Designing a minibinder for the loops of a folate-pathway diphosphokinase

This site mixes greasy and charged chemistry on a surface made mostly of loops. A tryptophan, a phenylalanine and several prolines lie among arginines and acidic side chains, so a binder has to cover the nonpolar patches without stranding the polar groups beside them. The target is 2-amino-4-hydroxy-6-hydroxymethyldihydropteridine diphosphokinase, an enzyme of folate biosynthesis, and the binder is a 71-residue miniprotein. All structures and outcomes here are computed, and however plausible, none has been measured.

Target sequence: MTRAVLSLGSNLGDRRATLQGAVDHLLAGPDAPTAVALSPVYETAPVGGPEQGAFLNVVLVVDTPGTARGLLERAQDAERAFERVREVRWGPRTLDVDVIAFGDTVDEDPVLTLPHPRAHLRAFVLRPWLDTDPAAIVPGRGPVAALLATVEEEDTAGEQELTRRDDLRLRTPGEAER

Starting binder sequence: NKEPLYRVTELKVLYRPKGAKGFYVMDADTDDEGLTAREIISDLNALKAFYKKHFGKDTKVIFVFKAERVN

In silico complex, binder last:
């Protein structure tokens, strides 16, 4: 079993339903990873923008019996299940799923760079990840808490502001209704 | 002589809904298909209409793209 970190994002249609469907898809079927933690939902938007223009983001932490490539393939399968609107060329994806980290692996493979090459710069990855694990480390980069503090200090224009959306909470398989 | 064909190799969609303080940026996934200039314009117009439909009719949309001639 290897601990892995996934980042999920959606900015089109019913964003919560898309994220919940993606979580269910990633955790279903043979050799599925086991959920360890699922972060609060965060919304990323410029101040004053319309709701439909904003991403909703979560981090999902799993234990997987498989390989990093196997997890990437599972992430890509989830993205295909929620494909963008096909009636327009170059239309946006409905769902993004990124493999952020796979154990302590540091790998510059262009097919699957680990950790994700920009995770340490993205508040929408670091904030929810920190919520799942206050001691989280980006392999080869340092503590998530320190990286997030740097990102927030450097974001003088507010371009990476996040709003926590507890009204849009997601669930993992086996969690009882509240 | 055949009409020139182009492949769009990069496309960024910058969009600003009414009331937004700045542009959101979406990097579009491109493909390997060769298109006439007329087809590119038609597809970009359809994409603009898509953004206006989903983010509001007053949304400003700007395309930044690169294309290479392929024939």
């Amino acid at each position: 079993m290897t601990r892995a970190v996934l980042s999920l994002g959606s900015n089109l249609g019913d964003r919560r339903a898309t994220l919940q469907g993606a979580v269910d898809h990633l955790l279903a079927g043979p050799d599925a990873p086991t959920a360890v933690a699922l972060s609060p939902v965060y919304e990323t938007a410029p101040v004053g923008g319309p709701e439909q223009g904003a991403f909703l983001n979560v981090v999902l932490v799993v234990d997987t019996p498989g390989t990093a490539r196997g997890l990437l393939e599972r992430a890509q399968d989830a993205e295909r299940a929620f494909e963008r609107v096909r009636e327009v060329r170059w239309g946006p994806r409905t769902l993004d799923v990124d493999v952020i980290a796979f154990g302590d692996t540091v790998d510059e493979d262009p097919v699957l760079t680990l950790p994700h090459p920009r995770a340490h710069l993205r508040a929408f990855v670091l904030r929810p990840w920190l919520d799942t694990d206050p001691a989280a480390i980006v392999p080869g980069r340092g503590p998530v808490a320190a990286l997030l503090a740097t990102v927030e200090e450097e974001d003088t224009a507010g371009e990476q502001e996040l709003t926590r959306r507890d009204d849009l909470r997601l669930r993992t398989p086996g969690e009882a209704e509240r | 002589n055949k009409e020139p064909l182009y492949r769009v190799t990069e496309l960024k969609v910058l969009y600003r809904p009414k009331g937004a303080k700045g542009f959101y940026v979406m990097d579009a996934d491109t493909d390997d298909e060769g298109l006439t200039a007329r087809e590119i314009i038609s597809d970009l117009n359809a994409l603009k209409a898509f953004y206006k439909k989903h983010f509001g009719k007053d949304t400003k949309v700007i395309f930044v793209f690169k294309a290479e001639r392929v024939n």

At the start, the binder's Val8, Leu11, Leu35, Leu44 and Leu47 gather around the target's Trp90. Its third strand lays Tyr24 near the target's Pro46 and Met26 on the target's Phe55, while its first helix covers the target's Val88 and Pro92. Each round makes one or more swaps in the working design, the best so far, and is judged against it.

1. Binding after M26Q is predicted to be stronger. On the binder's third strand, Met26 rests against the target's Phe55 and Pro92. Glutamine gives up Pro92 but stays on Phe55 and adds a hydrogen bond to the target's Asn11. Elsewhere, the binder's Tyr15 also bonds to Asn11, and its Lys21 and Tyr24 reach the target's Gly158 and Ala54. The likely explanation is that this spot is partly polar, suiting a side chain of about methionine's length with an amide tip. Gln26 enters the working design.

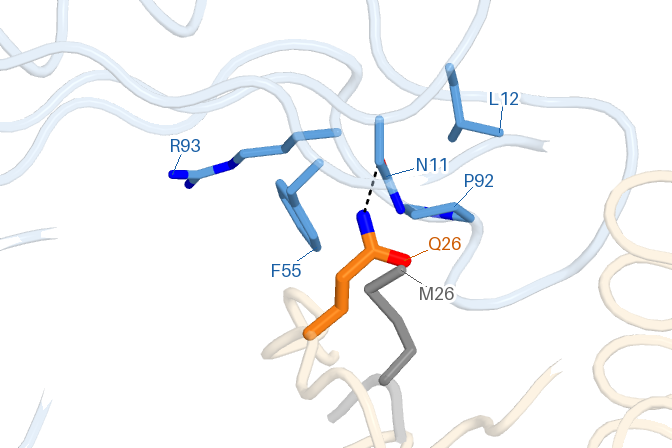
M26Q beside the target's Asn11, Phe55 and Pro92, with the old side chain in gray, the new one in orange and target residues in blue. Each close-up shows one of several predicted models, with close polar atoms joined by dashes; only those that persist from model to model count as bonds in the text.

2. Y24L+D31E: predicted binding deteriorates versus the working design. The binder's Tyr24, on the third strand, hydrogen-bonds to the target's Thr44 and lies against Thr44, Ala54 and Phe55, while its loop residue Asp31 pairs with the target's Arg89. The variant cannot be placed reliably, so its contacts are unknown. Leucine lacks both the flat ring and the hydroxyl, which looks a bigger loss than lengthening an acid, but the swaps are not separated. Neither is kept.

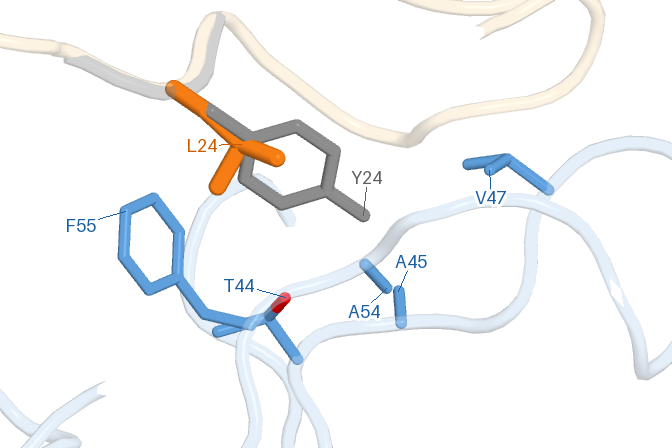
Y24L, with the variant overlaid on the earlier pose, near the target's Thr44, Ala54 and Phe55.

3. The L11Q+L44F variant's predicted affinity is far lower than the working design's. The binder's Leu11, in a loop, and Leu44, in the first helix, both press on the target's Trp90. No dependable pose emerges for the variant. Glutamine may bring unwelcome polarity to the lining around the indole ring, phenylalanine may crowd it, or both. The leucines stay.

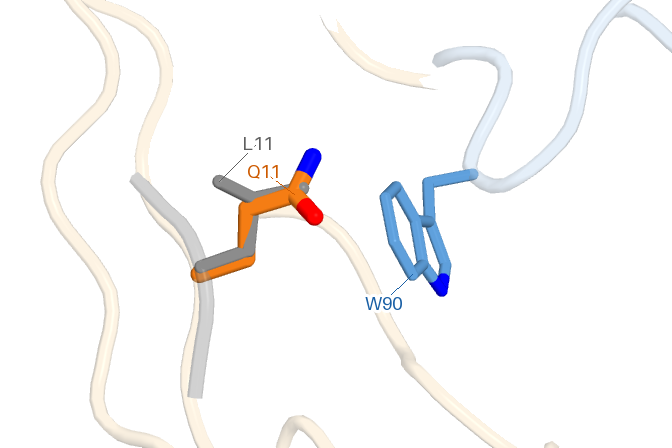
L11Q, overlaid on the earlier pose, next to the target's Trp90.

4. For Q26V, modelled binding to the target is lower. The binder's Gln26 bonds to the target's Asn11 while touching its Phe55, and with valine the binding geometry is uncertain. Valine generally suits a strand, but it is short and its side chain cannot hydrogen-bond. Together with the methionine result, this suggests that a nonpolar side chain serves less well here than a long polar one. Gln26 is retained.

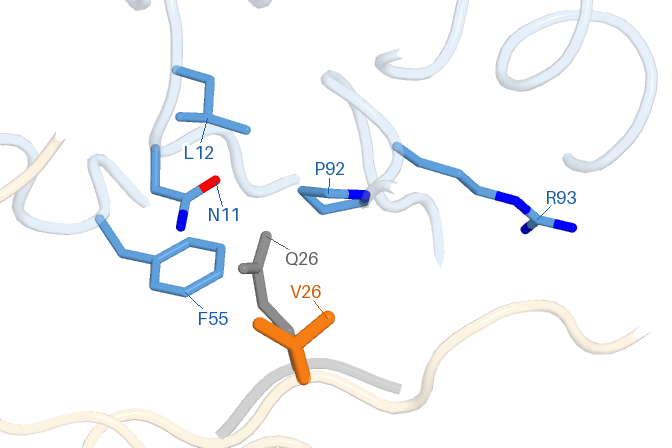
Q26V, superimposed on the earlier pose, among the target's Asn11, Phe55, Pro92 and Arg93.

5. Binding after P17E+Y24A is expected to be weaker. The binder's Pro17 sits in a loop with no consistent hold on the target, whereas Tyr24 covers the target's Thr44, Ala54 and Phe55. The model finds no convincing placement for the variant. Cutting the ring back to a methyl group is the more obvious cost, in line with round 2, though losing proline could also loosen the binder's loop. Both swaps are dropped.

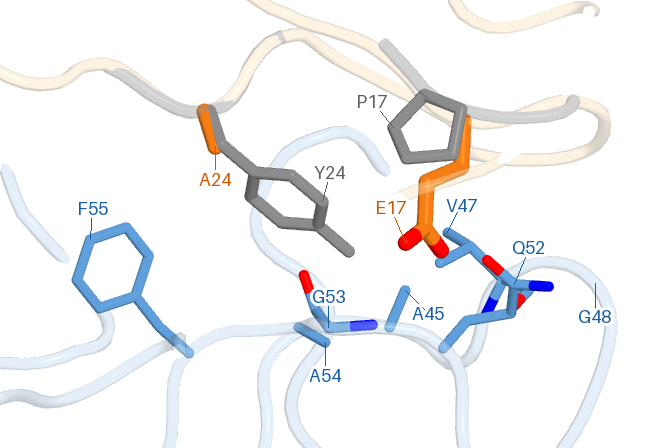
Y24A and P17E, laid onto the earlier pose, with the target's Ala45, Val47, Gly53, Ala54 and Phe55.

6. K12Q+A28Q+D43N: predicted binding improves over the working design. On the binder's second strand, Lys12 lies close to the target's Arg118, and neutral glutamine removes that meeting of positive charges without forming a lasting contact. The binder's loop residue Ala28 only grazes the target's Trp90, but Gln28 bonds to that residue's backbone and leans on Pro92. In the helix, Asn43 still lies against the target's Arg89 and Trp90, though without aspartate's salt bridge to Arg89. The binder's Asp31 also gains a hydrogen bond to Trp90, while Tyr24 leaves Ala54. Less repulsion and new hydrogen bonds plausibly outweigh the lost ion pair, but no swap can be credited alone. All three are carried forward.

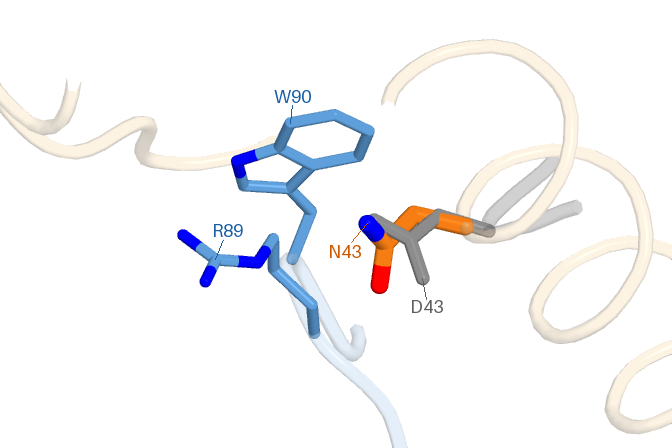
D43N beside the target's Arg89 and Trp90.

7. The computed affinity of D29F+L35A+Y51L is far lower than that of the working design. The binder's loop residue Asp29 pairs with the target's Arg84 and Arg93, Leu35 in the same loop covers Arg89 and Trp90, and Tyr51 in the helix rests on Pro92. The variant has no trustworthy pose. It removes a charge, a nonpolar cover and an aromatic ring at once, and any of these could account for the drop. None of the swaps is adopted.

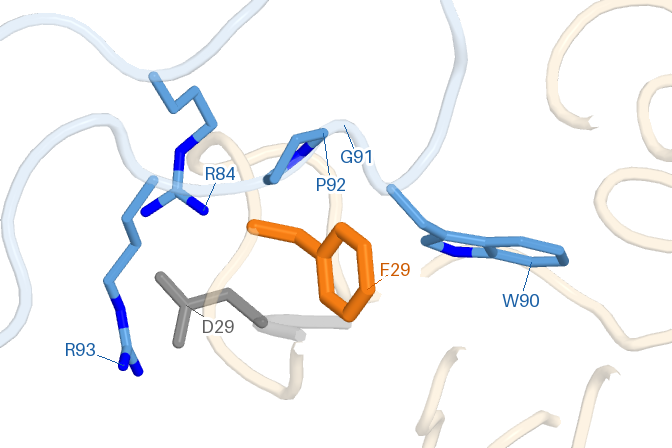
D29F, overlaid on the earlier pose, near the target's Arg84, Trp90 and Arg93.

8. For Y24E, predicted binding is much lower. The binder's Tyr24 here lies against the target's Thr44 and Phe55, and the glutamate variant cannot be positioned with confidence. This swap stands alone, so it ties the loss to position 24. Glutamate offers no ring and brings a charge to an uncharged patch. With the leucine and alanine variants also falling short, the broad aromatic face is probably what matters. Tyr24 stays.

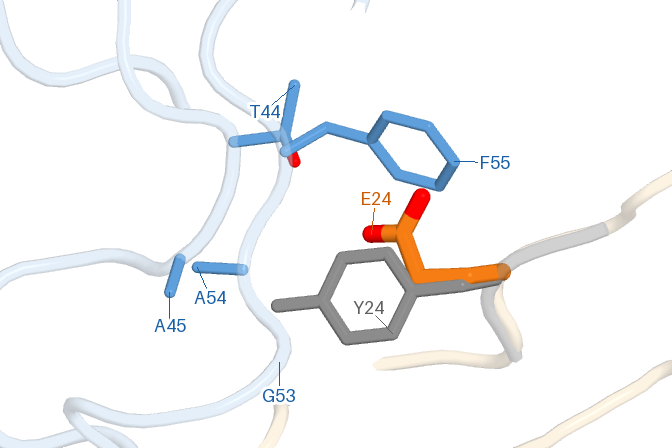
Y24E, superimposed on the earlier pose, by the target's Thr44, Ala54 and Phe55.

9. Binding after K21N+N43I is modelled as weaker. From a binder loop, Lys21 stretches along the target's Gly158 and Glu159 and forms a salt bridge with Glu161. The shorter, neutral asparagine instead touches the target's Val47 and bonds to the backbone of Ala157. The binder's Ile43 meets Arg89 and Trp90 just as Asn43 does. Elsewhere, its Gln26 gains the target's Pro92 and its Phe55 loses Gln52. The missing salt bridge is the most visible explanation, although isoleucine may contribute. The working design is unchanged.

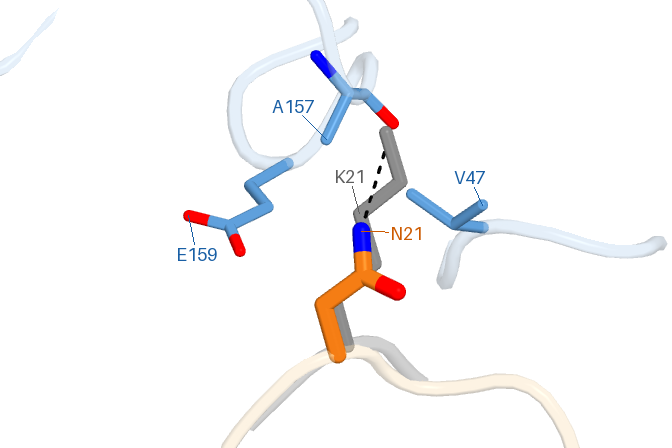
K21N, with the old binder laid onto the new pose, near the target's Val47, Ala157 and Glu159.

10. D29E+F55Y: expected binding deteriorates sharply versus the working design. The binder's Asp29 pairs with both Arg84 and Arg93 of the target, but glutamate holds only Arg93. In the binder's helix, Phe55 sits against the target's Leu12, Gln52 and Gly53, and tyrosine trades Leu12 for a hydrogen bond to Asn11. Meanwhile the binder's Gln26 loses its own bond to Asn11, Tyr24 leaves the target's Phe55, and Lys21 leaves Gly158. These small additions seem to disturb neighbouring contacts, though the blame cannot be divided between them. Both are discarded.

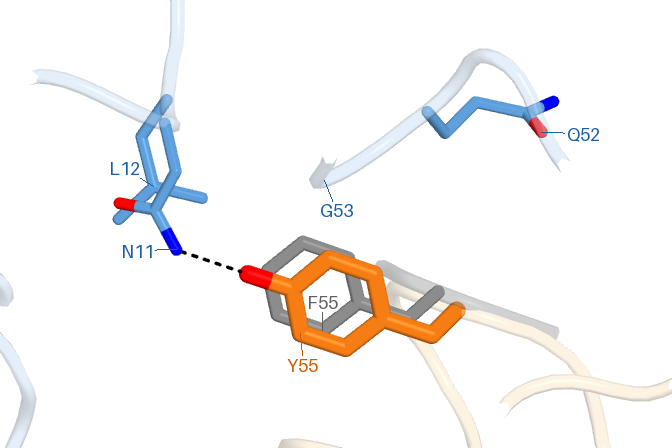
F55Y among the target's Asn11, Leu12, Gln52 and Gly53.

11. The L47G+F50Q variant's predicted affinity is far higher than the working design's. Both positions lie in the binder's first helix. Leu47 presses on the target's Trp90, whereas glycine only brushes Val88, Trp90 and Gly91. Phe50 covers the target's Val85, Glu87, Val88 and Pro92, and glutamine keeps all but Val85 while adding a hydrogen bond to Glu87. Further away, the binder's Gln12 now meets Arg118 and bonds to Arg122, and Tyr15 touches Gly53. In exchange, Gln26 loses Asn11, and Gln28 loses Pro92 and the Trp90 backbone. Glycine usually destabilizes a helix, but less bulk here may let the target's loop settle differently, with an amide to partner Glu87. The swaps are tested only as a pair, and both join the working design.

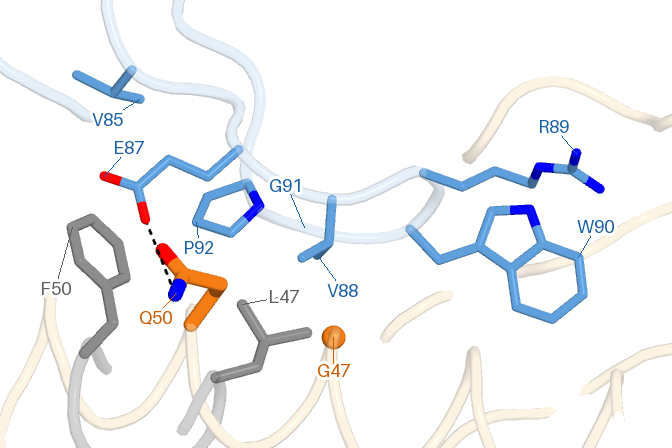
F50Q and L47G along the target's loop, including Glu87, Val88, Trp90 and Pro92.

12. For Y51E, computed binding is much lower. The binder's helical Tyr51 lies across the target's Gly91 and Pro92, and glutamate keeps only Pro92. The binder's Phe55 also comes off Pro92, and Gln12 loses its bond to the target's Arg122. Aromatic rings stack well on proline and on the exposed backbone of glycine, and a carboxylate is probably a poor substitute. That reading also fits the leucine variant of round 7. Tyr51 is kept.

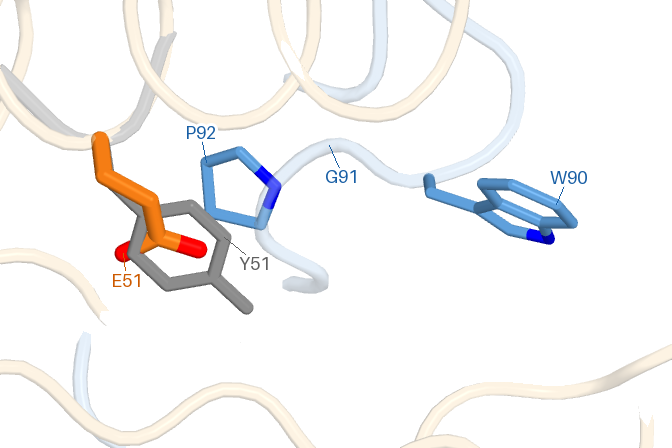
Y51E next to the target's Trp90, Gly91 and Pro92.

13. Binding after V25I+D27Y is predicted to be weaker. On the binder's third strand, Asp27 forms salt bridges with the target's Arg118 and Arg122, a hydrogen bond with His116 and a backbone bond with Arg93, despite sitting near the like-charged Asp98. Tyrosine merely rests against Arg122 and Phe124. The binder's Val25 touches Arg122, while isoleucine only skims the target's Phe55. The binder's Gln12 loses both arginines and Tyr15 loses Phe55, although Tyr24 gains Ala45 and Pro46 and Ile40 gains Trp90. The new packing apparently cannot repay the lost polar network, though Asp27 is not tested alone. Neither swap survives.

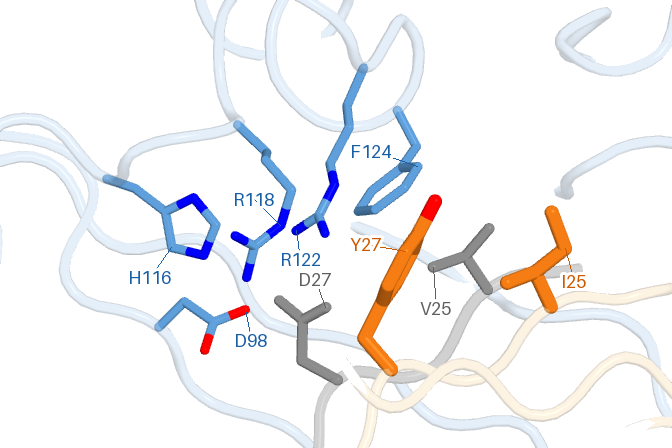
D27Y and V25I facing the target's Asp98, His116, Arg118, Arg122 and Phe124.

14. Q26N+Y51V: modelled binding deteriorates greatly versus the working design. By now the binder's Gln26 lies against the target's Phe55 and bonds to Asp96 and the backbone of Arg93, while Tyr51 covers Gly91 and Pro92. The variant's pose is unresolved. Asparagine keeps the amide but may be too short to reach these partners, and valine removes the ring. Since round 12 already shows position 51 to be sensitive, this says little about asparagine alone. Both swaps are set aside.

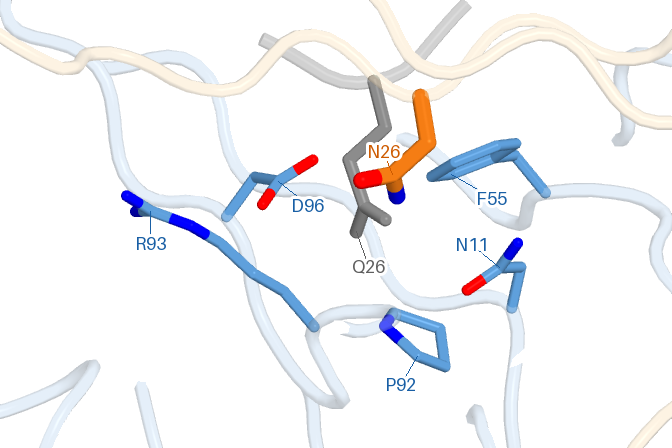
Q26N, laid onto the earlier pose, near the target's Phe55, Arg93 and Asp96.

15. The expected affinity of the Q50W variant is far lower than the working design's. Tryptophan in this helix position touches the same target residues as glutamine, Glu87, Val88 and Pro92, but the hydrogen bond to Glu87 disappears. So does the salt bridge from the binder's Lys53 to Glu87. The binder's Leu35 also leaves Trp90 and Tyr24 leaves Thr44, while Gln28 gains Arg93. A bulky ring seems to deny Glu87 its polar partners, consistent with the gain when phenylalanine is replaced in round 11. Gln50 remains.

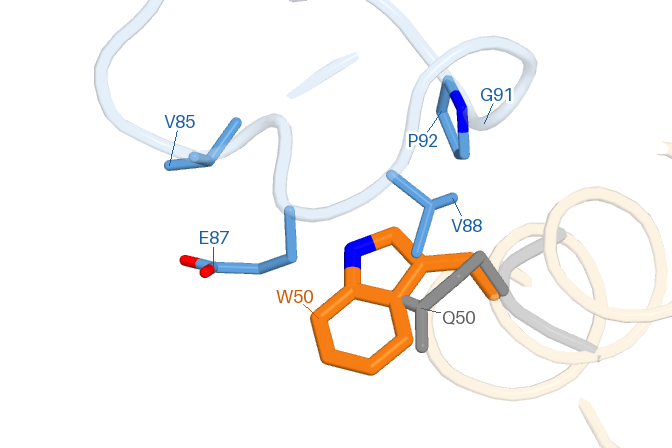
Q50W beside the target's Glu87, Val88 and Pro92.

16. For L11A, predicted binding is lower. Alanine in this binder loop still touches the target's Trp90, as leucine does. However, the binder's Leu35 loses Trp90 and Gln12 loses its bond to Arg122, while Phe63 gains Trp90 and Gln28 bonds to Arg93. A methyl group probably fills the space beside the indole less well and lets its surroundings shift. With round 3, this points to a need for both size and nonpolar character. Leu11 stays.

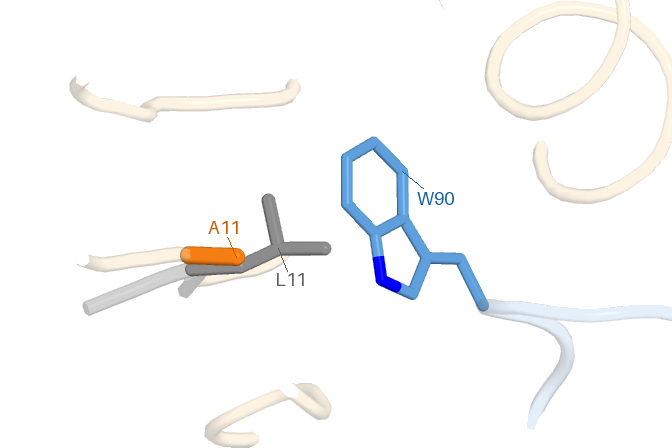
L11A next to the target's Trp90.

The best design overall comes from round 11. It carries K12Q+M26Q+A28Q+D43N+L47G+F50Q, has a confidently modelled interface, and is predicted to bind far better than the starting design.

Final binder sequence: NKEPLYRVTELQVLYRPKGAKGFYVQDQDTDDEGLTAREIISNLNAGKAQYKKHFGKDTKVIFVFKAERVN

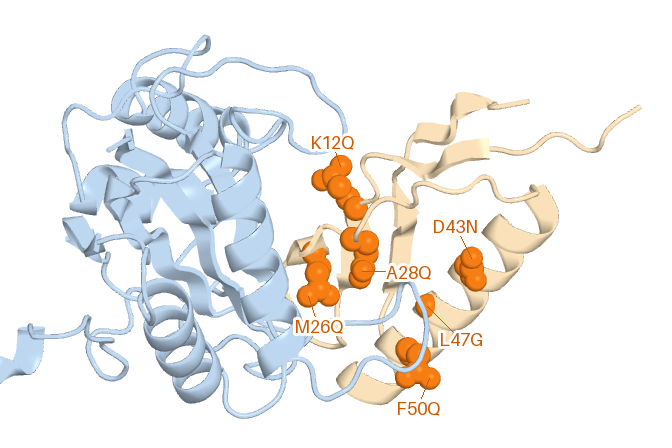
The whole final complex, with the target in pale blue, the binder in pale orange and the side chains that differ from the start as orange spheres.

The predictions favor a binder that surrounds the target's Trp90 with aliphatic side chains, here Val8, Leu11, Leu35 and Leu44, with the clearest evidence for leucine at 11. They also favor tyrosine at binder position 24, over the target's Thr44 and Phe55, and at 51, over Gly91 and Pro92. Phenylalanine at binder position 55 covers the target's Leu12, though it is never changed alone.

Around these patches, the models prefer polar side chains matched to their partners. Glutamine at binder position 26 reaches the target's Asp96 and Arg93 backbone, and glutamine at 50, accompanied by glycine at 47, bonds to Glu87. Combined swaps give softer support for Asp27 facing the target's Arg118 and Arg122, Asp29 facing Arg93, Lys21 facing Glu161, and neutral Gln12 beside Arg118.

The changes to avoid, on these predictions, are acids or smaller side chains in place of either tyrosine, a smaller residue at 11, a nonpolar one at 26 and a bulky ring at 50. Extra nonpolar contact is not expected to help where it costs the target's charged residues their partners.